The target is nitrogen regulatory protein, from bacteria.

Target sequence: MAKRYISQAEAAKKLKVSEKVIQEMINSKTFETKMIGKTLKIDEDSLNEWLENLNESEEKMLALKRVTCHFEEYMRPENIFLDFEAENKYDAIRILSEKAKELKLVRDARWLYEVVVAREELISTAIGHGVALLHPRHLHPSKIKTPSILFGRSKNPVDFDAPDNQPVNLFFMLLLHNDKQHLFSLSYISKLIMNPEILEALTTATTPEEIHRCLTVLPEEKSK

Starting minibinder: MSLDDLVQRLVKIIGRVTRLKRGSGGGDDDDDDVEEAVELLELLIAFLKRVINASEKNKKVMMKIFKDMLDRLEDFIDRVARRR

Modelled complex:
């Protein structure tokens, strides 16, 4: 195949980012480049390979996450708490912190409430689609008995200042021991909540076992 | 926060990890923390590709998650750098 070089403007259009971002990706050696005339151009094959490796990279990461992070073990059926009522976001955090202590995920519900509220006050942990990702700012492995994720669903919508201006009714409280567990769990949860069928099922399911199945079985997603 | 801002942060992290790899002696005396930083960086790069490919509706949600991931990776790399 003959090498083909494209302009930074063409690359920006293809990636749907600004040319400033393309320059920064070039500076980090994301793409092969060549000076052609007075302009730096991008090897189109290297850009296409970068884009096309997405599925293979995700499959490798998901396999690694299942082996090293054991997401299904963090999200046990007893960690699922359905249809509680909360007056506001602080009440929701309090209720879930007390539930975490009841489930023996932490020893101190007041401590958990305080560190999660402190994180929430920096910038809301609501991400949109009716979901909040509650967590402490810092890792606290000595305060958390075992890596766990508590899933909550409120009966009523709760205002959390979400970026899409939708209230929250689905809560993931991340009680993890290290950064690897946390980052892979965020990636995994993002794939769940971007799937509208999974969101619908989480809203309408009636048992913890139904919720657990929705959270631990990813659908196949080749075009989303 | 904008996608440009988030990519700038990731580019800085790439440079930091590259410098940590050079300082560790290239793998014969591997620092497990440096190897973990590389793995987590690869995860964030893959996540950035998902953000770029996301619909406009989903892009905002994914960018917020990406910001949280960047914050945590920066904290991890700060800890690794201090131990060296």
């Amino acid at each position: 195949m003959a090498k083909r070089y494209i302009s930074q403007a063409e690359a920006a259009k293809k990636l749907k980012v600004s040319e400033k971002v393309i320059q920064e990706m070039i500076n980090s050696k994301t793409f092969e480049t060549k000076m052609i005339g007075k302009t730096l151009k991008i090897d189109e094959d290297s850009l296409n390979e970068w884009l096309e490796n997405l599925n293979e990279s995700e499959e490798k990461m998901l396999a690694l996450k299942r082996v090293t992070c054991h997401f299904e073990e963090y999200m046990r059926p007893e960690n699922i708490f359905l249809d509680f009522e909360a007056e506001n976001k602080y009440d929701a955090i309090r209720i879930l912190s007390e539930k975490a202590k009841e489930l023996k995920l932490v020893r101190d519900a007041r401590w958990l409430y305080e560190v999660v509220v402190a994180r929430e006050e920096l910038i809301s942990t609501a991400i949109g689609h009716g979901v909040a990702l509650l967590h402490p700012r810092h890792l606290h492995p000595s305060k958390i008995k075992t890596p766990s994720i508590l899933f909550g669903r409120s009966k009523n919508p709760v205002d959390f200042d979400a970026p899409d201006n939708q209230p929250v009714n689905l809560f993931f409280m991340l009680l993890l021991h290290n950064d690897k567990q946390h980052l892979f769990s965020l990636s995994y949860i993002s794939k769940l909540i971007m799937n509208p069928e999974i969101l619908e099922a989480l809203t309408t399911a009636t048992t913890p076992e139904e919720i657990h199945r929705c959270l631990t079985v990813l659908p196949e997603e080749k075009s989303k | 926060m904008s996608l440009d801002d988030l990519v700038q942060r990731l580019v800085k992290i790439i440079g930091r990890v590259t410098r940590l790899k050079r300082g560790s002696g290239g793998g014969d005396d591997d620092d497990d923390d440096v190897e973990e930083a590389v793995e987590l960086l690869e995860l964030l790069i893959a996540f950035l590709k998902r953000v770029i490919n996301a619909s406009e509706k989903n892009k905002k949600v994914m960018m917020k998650i990406f910001k949280d991931m960047l914050d945590r990776l920066e904290d991890f790399i700060d800890r690794v750098a201090r131990r060296r």

Every structure and outcome here comes from computation, with no assay behind it.

With L43F, the binder is predicted to bind less well than the starting design, our reference. Leu43, in the binder's second helix, rests against target Leu183 and Phe184. Phenylalanine keeps both and reaches target Met61 and Ser187, but binder Arg72 loses its salt bridge to target Asp179. The larger ring may disturb the fit elsewhere.

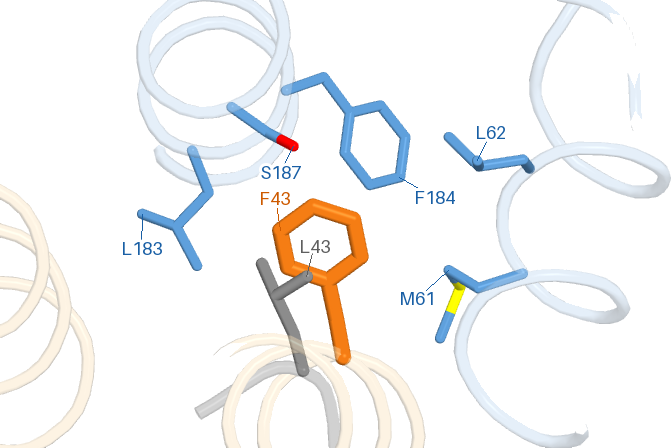
L43F near target Met61, Leu183, Phe184 and Ser187, with the old side chain gray, the new one orange and target residues blue. Each close-up shows one of several predicted models, with close polar atoms joined by dashes; the text follows the consensus of the predictions, so the two can differ.

K49E with V61A is expected to lower affinity sharply. Binder Lys49, in helix 2, lies against target Trp50 and Leu54 and hydrogen bonds to the Trp50 backbone, whereas glutamate makes no lasting contact. In helix 3, binder Val61 covers target Ile127, Gly128, His129 and Met194, a patch alanine only grazes here. The binder also shifts, losing contacts from helix 1. This variant alone cannot divide the blame between the mutations.

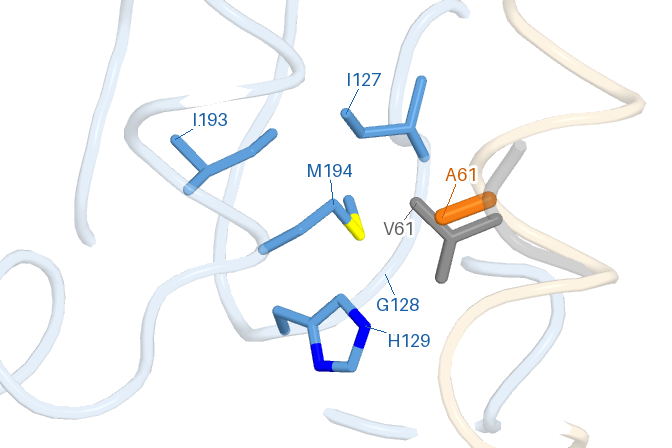
V61A beside target Ile127, Gly128, His129 and Met194.

Set against the reference, F47Y has inferior predicted binding. Binder Phe47, in helix 2, sits on target Ser187 and Ser190, and tyrosine keeps that seat while hydrogen bonding to Ser190. However, the binder moves, and its Asp4, Val7 and Val11 leave target Ser18, Val21 and Glu24. An extra hydrogen bond need not be a net gain, since a hydroxyl gives up water to make it.

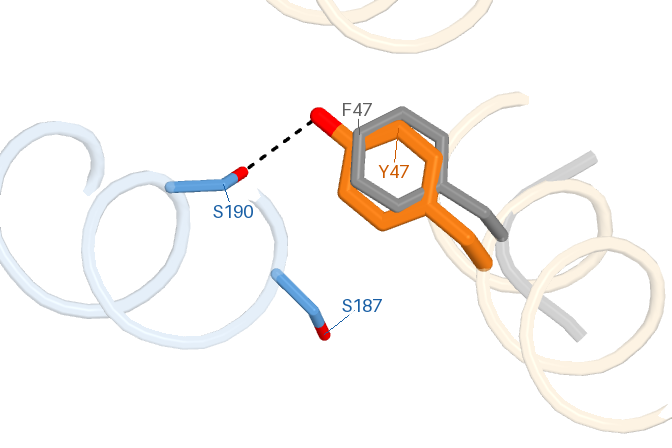
F47Y with target Ser187 and Ser190.

The variant with Q8E and K49E is modelled as engaging the target far less strongly than the reference. Binder Gln8, in helix 1, only brushes target Lys20 and Glu24, while Lys49 holds the Trp50 patch. No reliable complex emerges, so there are no new contacts to read. K49E has now featured in two large setbacks, which makes it suspect, though it has company in both.

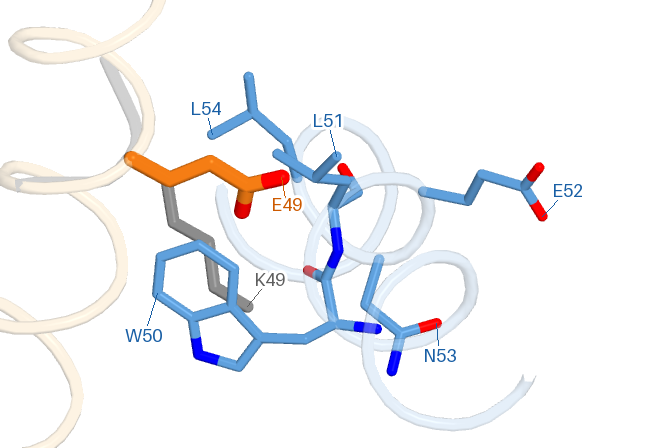
K49E laid onto the earlier design's pose, near target Trp50 and Leu54.

With I65L and R79K, both in helix 3, the binder is predicted to roughly match the reference. Leucine takes over binder Ile65's contacts with target Ile127 and Ser190, as suits a hydrophobic side chain of equal size. Lys79 drops the salt bridge Arg79 makes to target Asp179, so that bridge may be dispensable, unless the two changes offset each other. Neither is kept.

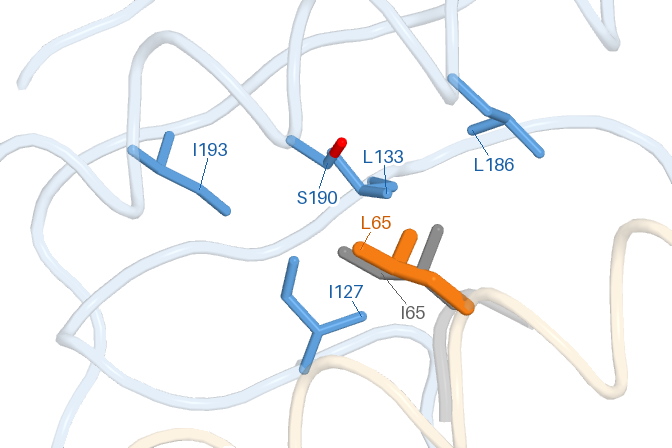
I65L among target Ile127, Leu133, Leu186, Ser190 and Ile193.

V61F is expected to cut affinity heavily. Binder Val61 already meets the target's loop at Ile127 to His129 as well as its helical Met194, and with phenylalanine the binder has no dependable placement. The likely reading is that this spot has no room for a ring.

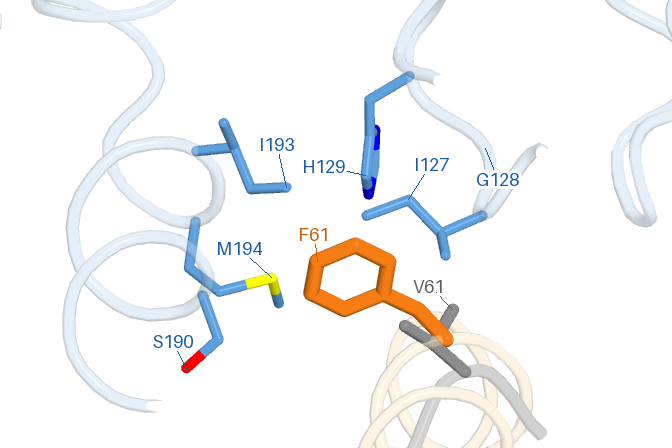
V61F with target Ile127, Gly128, His129 and Met194.

Compared with the reference, L43F with K49Y has far poorer computed binding. Aromatic rings replace the binder's leucine on target Leu183 and Phe184 and its lysine on target Trp50 and Leu54, and the docking becomes uncertain. L43F alone costs less, so the tyrosine appears to add harm, at least in this pairing.

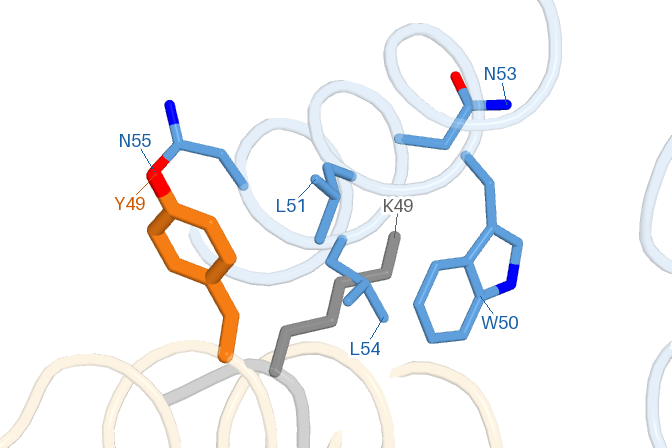
K49Y near target Trp50, Leu54 and Asn55.

The V7I variant is predicted to hold the target much less strongly than the reference. Binder Val7, in helix 1, touches target Val21. Isoleucine adds just one methylene group, yet no convincing bound arrangement results. The contacts don't explain so large an effect.

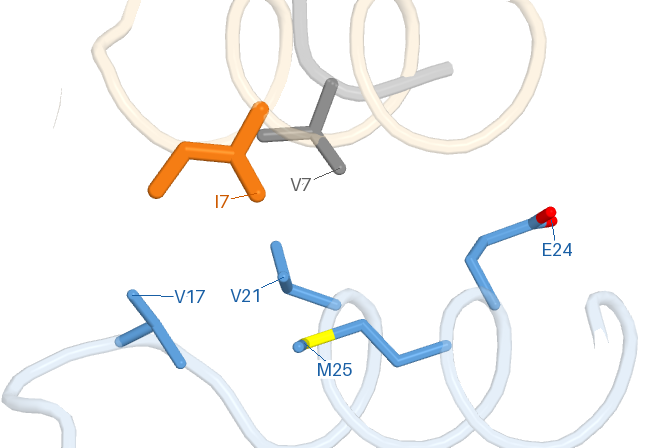
V7I beside target Val17, Val21, Glu24 and Met25.

If K64G and D75S go in, both in helix 3, the reference is predicted to remain by far the better binder. Binder Lys64 hydrogen bonds to the backbone of target Ser124 and lies along Ala126, Ile127 and Pro163. Glycine loses all of this and tends to weaken helices too, although binder Lys60 picks up Pro163. Binder Asp75 only skims target Arg137, and serine has no stable partner. Losing Lys64 is the likelier cause, but it isn't tested separately.

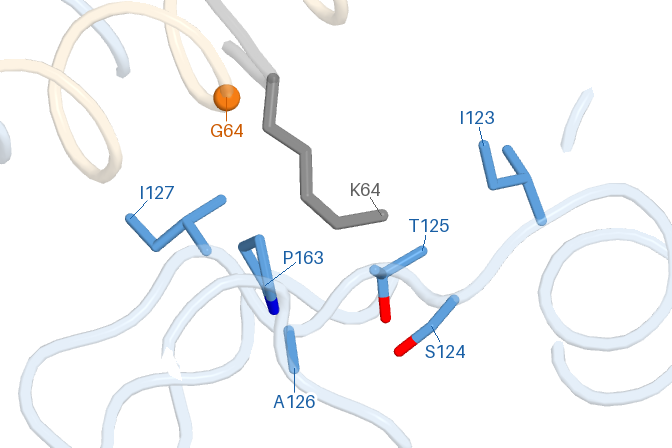
K64G near target Ser124, Ala126, Ile127 and Pro163.

L40F with L43F is expected to reduce affinity greatly. These binder leucines sit a turn apart in helix 2 and share target Leu183 and Phe184, with Leu40 also touching Lys180. With both enlarged, the complex cannot be placed with confidence. Two rings probably overcrowd a surface that leucines already cover.

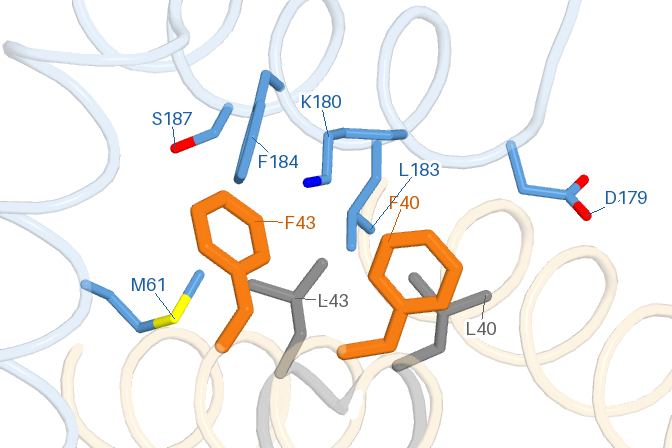
L40F and L43F with target Lys180, Leu183, Phe184 and Ser187.

F47Y with M69Y comes out far below the reference in predicted binding. Binder Phe47 rests on target Ser187 and Ser190, and Met69, in helix 3, fits against target Leu183 and Leu186. The double tyrosine yields no trustworthy pose. F47Y alone is milder, suggesting that a rigid, polar-tipped ring is a poor substitute for flexible methionine beside those leucines.

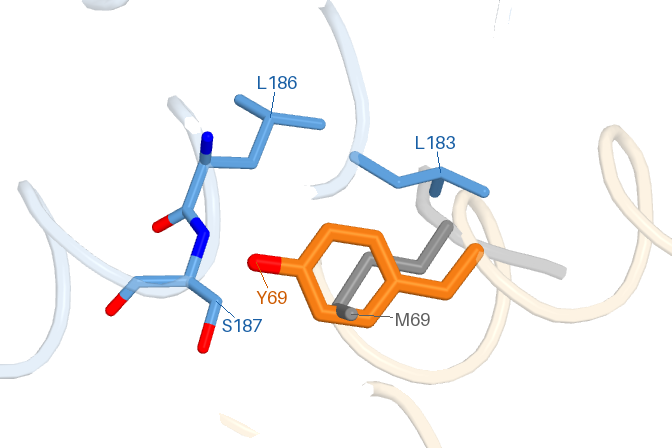
M69Y beside target Leu183, Leu186 and Ser187.

The variant with V61A alone is modelled as engaging the target far more strongly than the reference, and it becomes the new reference. Alanine retains target Ile127 and Met194 while giving up Gly128 and His129. The binder repositions: its Leu44 meets target Leu183, its Arg50 hydrogen bonds to both backbone and side chain of target Ser187, and the helix 1 contacts are lost.

A smaller residue plausibly lets helices 2 and 3 settle more comfortably, which also fits the result for phenylalanine at this position. The movement cannot be the whole explanation, since F47Y makes similar trades and falls behind. We can also now attribute the setback of K49E with V61A to adding the glutamate.

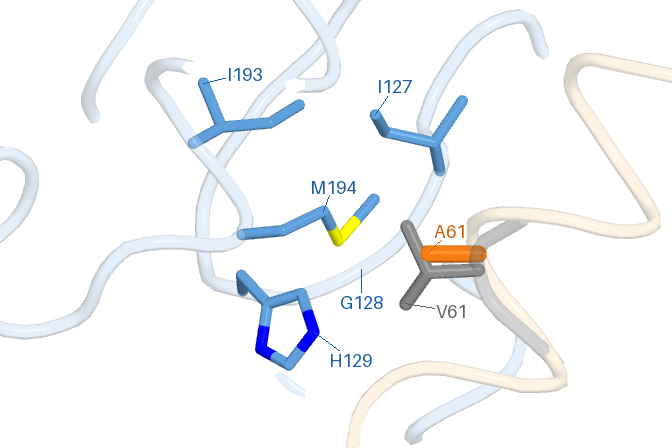
V61A with target Ile127, Gly128, His129 and Met194.

With R50V, the binder is predicted to be far outperformed by the reference. Binder Arg50, in helix 2, hydrogen bonds to target Ser187 and Ser190 and lies against Lys191. Valine removes those bonds and touches only target Met194, while binder Asn58 and Ala61 lose Met194 and Asp68 loses its salt bridge to target Arg119. Arginine's reach and hydrogen bonds seem well worth the nearby positive charge of Lys191.

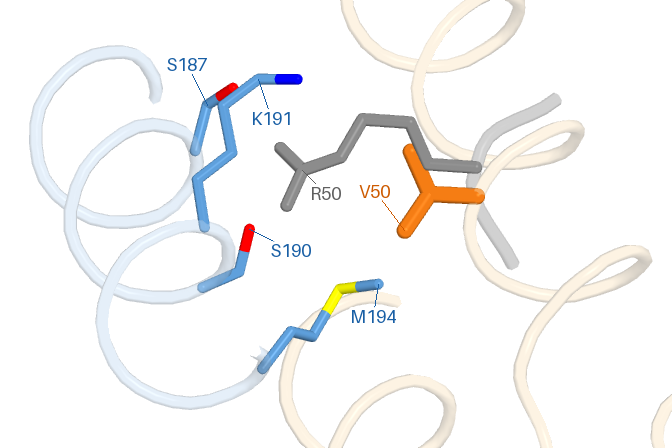
R50V among target Ser187, Ser190, Lys191 and Met194.

E36D with K60L is expected to raise affinity, and both mutations join V61A in the reference. In helix 2, binder Glu36 hardly reaches target Lys180, whereas aspartate forms a salt bridge with it. In helix 3, Leu60 only grazes target Pro163, as the lysine does. Binder Leu40 also gains target Phe184 and binder Phe76 gains target Asp179, though Leu44 leaves Leu183. The shorter acid may position its charge better, but neither mutation is isolated, so the credit goes to the pair.

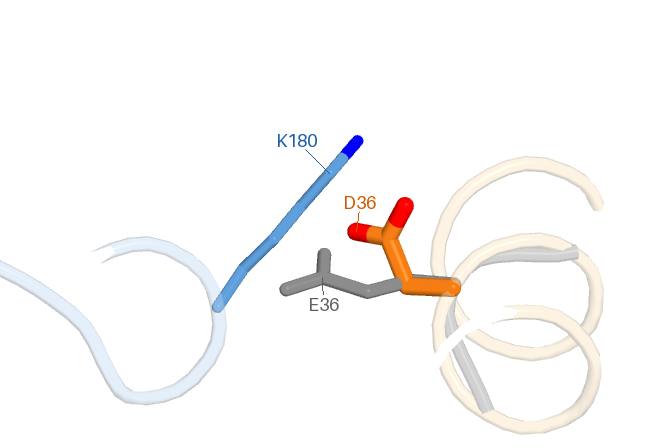
E36D and target Lys180, with the old binder laid onto the new pose.

L43F, set against this updated reference, has weaker computed binding. The ring keeps leucine's contacts with target Leu183 and Phe184 and adds Ser187, but binder Glu39 and Leu40 both lose Phe184. As in the starting design, extra bulk here appears to come at the expense of other contacts.

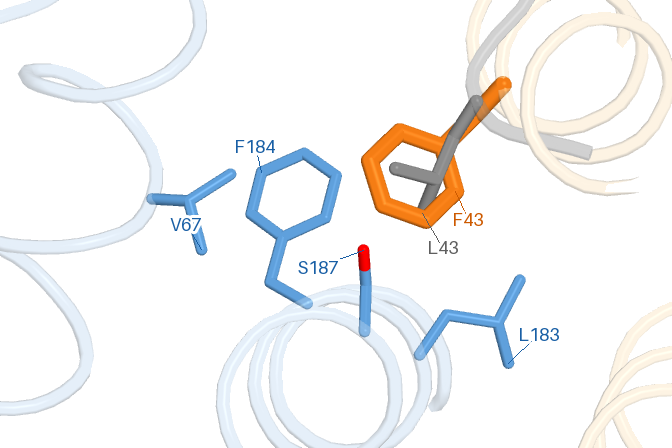
L43F with target Val67, Leu183, Phe184 and Ser187.

The L40Q variant is predicted to engage the target less strongly than the reference. Glutamine keeps target Lys180 and Leu183 and adds Asp179, but lets go of Phe184, as do binder Glu39 and Leu43. A polar amide is probably a poorer partner than leucine for this hydrophobic patch.

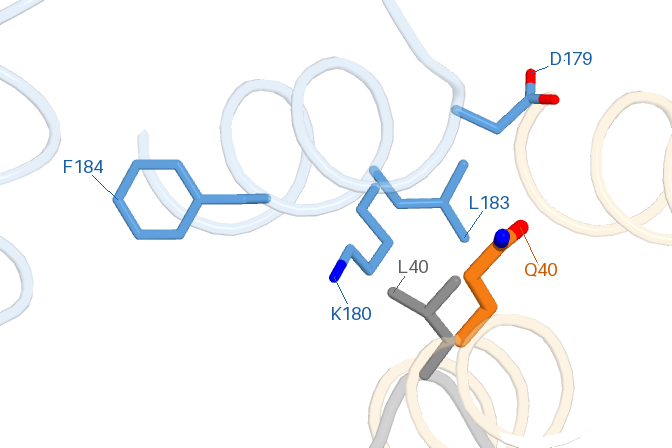
L40Q near target Asp179, Lys180, Leu183 and Phe184.

If L43F and K67Y go in together, the reference is expected to stay the better binder. Binder position 67, in helix 3, has no persistent target contact as either lysine or tyrosine. Phe43 again adds target Ser187, while binder Glu39 loses target Phe184 and Leu40 loses both Phe184 and Leu183. This resembles L43F alone, with no evident rescue by the tyrosine.

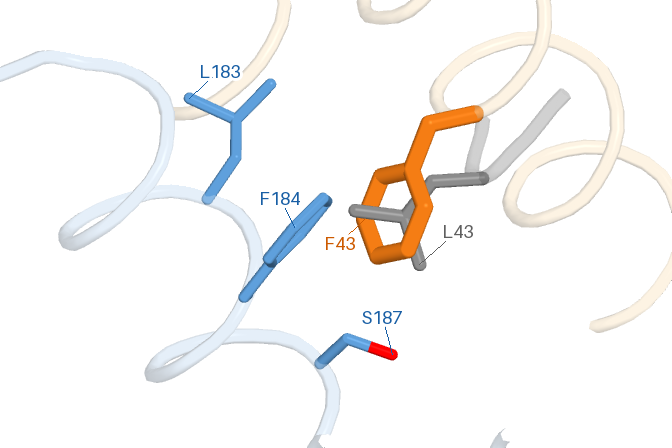
L43F beside target Leu183, Phe184 and Ser187.

I65R is expected to lower affinity steeply. Binder Ile65 nestles against target Ile127 and Ser190, and arginine leaves the binder without a credible docked position. A long, charged side chain is presumably hard to bury in these largely hydrophobic surroundings, which accommodate leucine in the earlier variant.

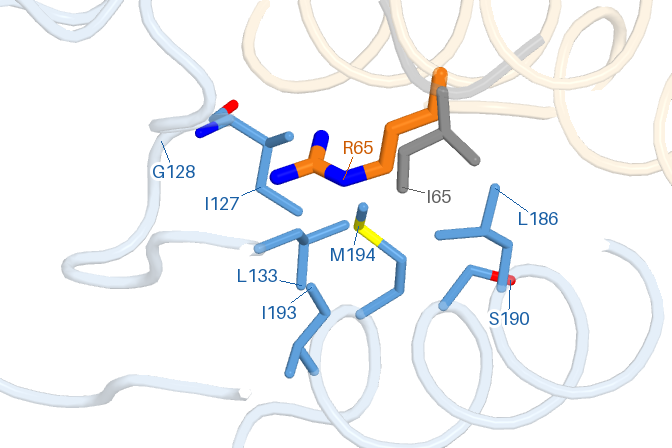
I65R laid onto the earlier design's pose, among target Ile127, Leu133, Leu186, Ser190 and Ile193.

The best design overall carries E36D, K60L and V61A. It is predicted to bind far better than the starting design, with a confidently modelled interface.

Final sequence: MSLDDLVQRLVKIIGRVTRLKRGSGGGDDDDDDVEDAVELLELLIAFLKRVINASEKNKLAMMKIFKDMLDRLEDFIDRVARRR

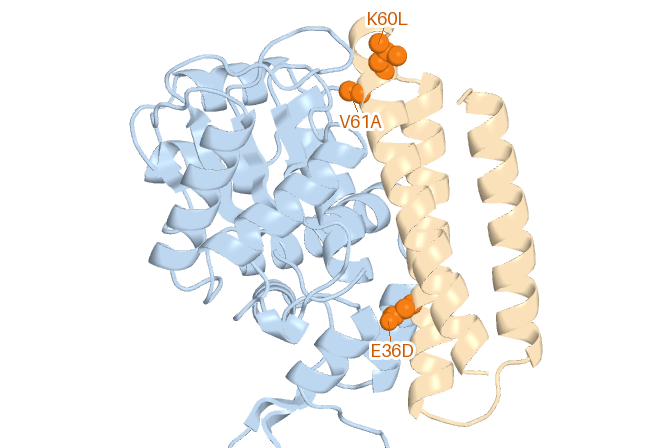
The whole final complex, with the target pale blue, the binder pale orange and the side chains that differ from the start as orange spheres.

The predictions favor a binder that lays helices 2 and 3 against the target helix bearing Asp179 to Met194 and the loop around Ile127. In the hydrophobic center, they favor leucine at binder positions 40 and 43 against target Leu183 and Phe184, phenylalanine at 47 over the two serines, and methionine at 69. Binder position 65 suits isoleucine, and probably leucine. Position 61 does best small, with alanine giving the largest predicted gain.

Around that center, the predictions favor well-placed polar groups: binder Arg50 hydrogen bonding to target Ser187 and Ser190, Lys64 reaching the loop backbone, and Asp36, introduced alongside Leu60, pairing with target Lys180. The final model also has salt bridges from binder Glu39 to target Lys16 and Lys180, Asp68 to Arg119, and Arg72 to Asp179, though those binder positions are never mutated.

The changes to avoid are aromatic rings at binder positions 43 and 61, tyrosine at 47, glutamine at 40, arginine at 65 and valine at 50. Variants with Phe40, Tyr69 or Gly64 also fare poorly, though only in combinations. Glu49 and Ile7 are disfavored too, even though neither position is among the final interface contacts. Added bulk brings no predicted benefit in these variants, even when the new side chain touches more of the target.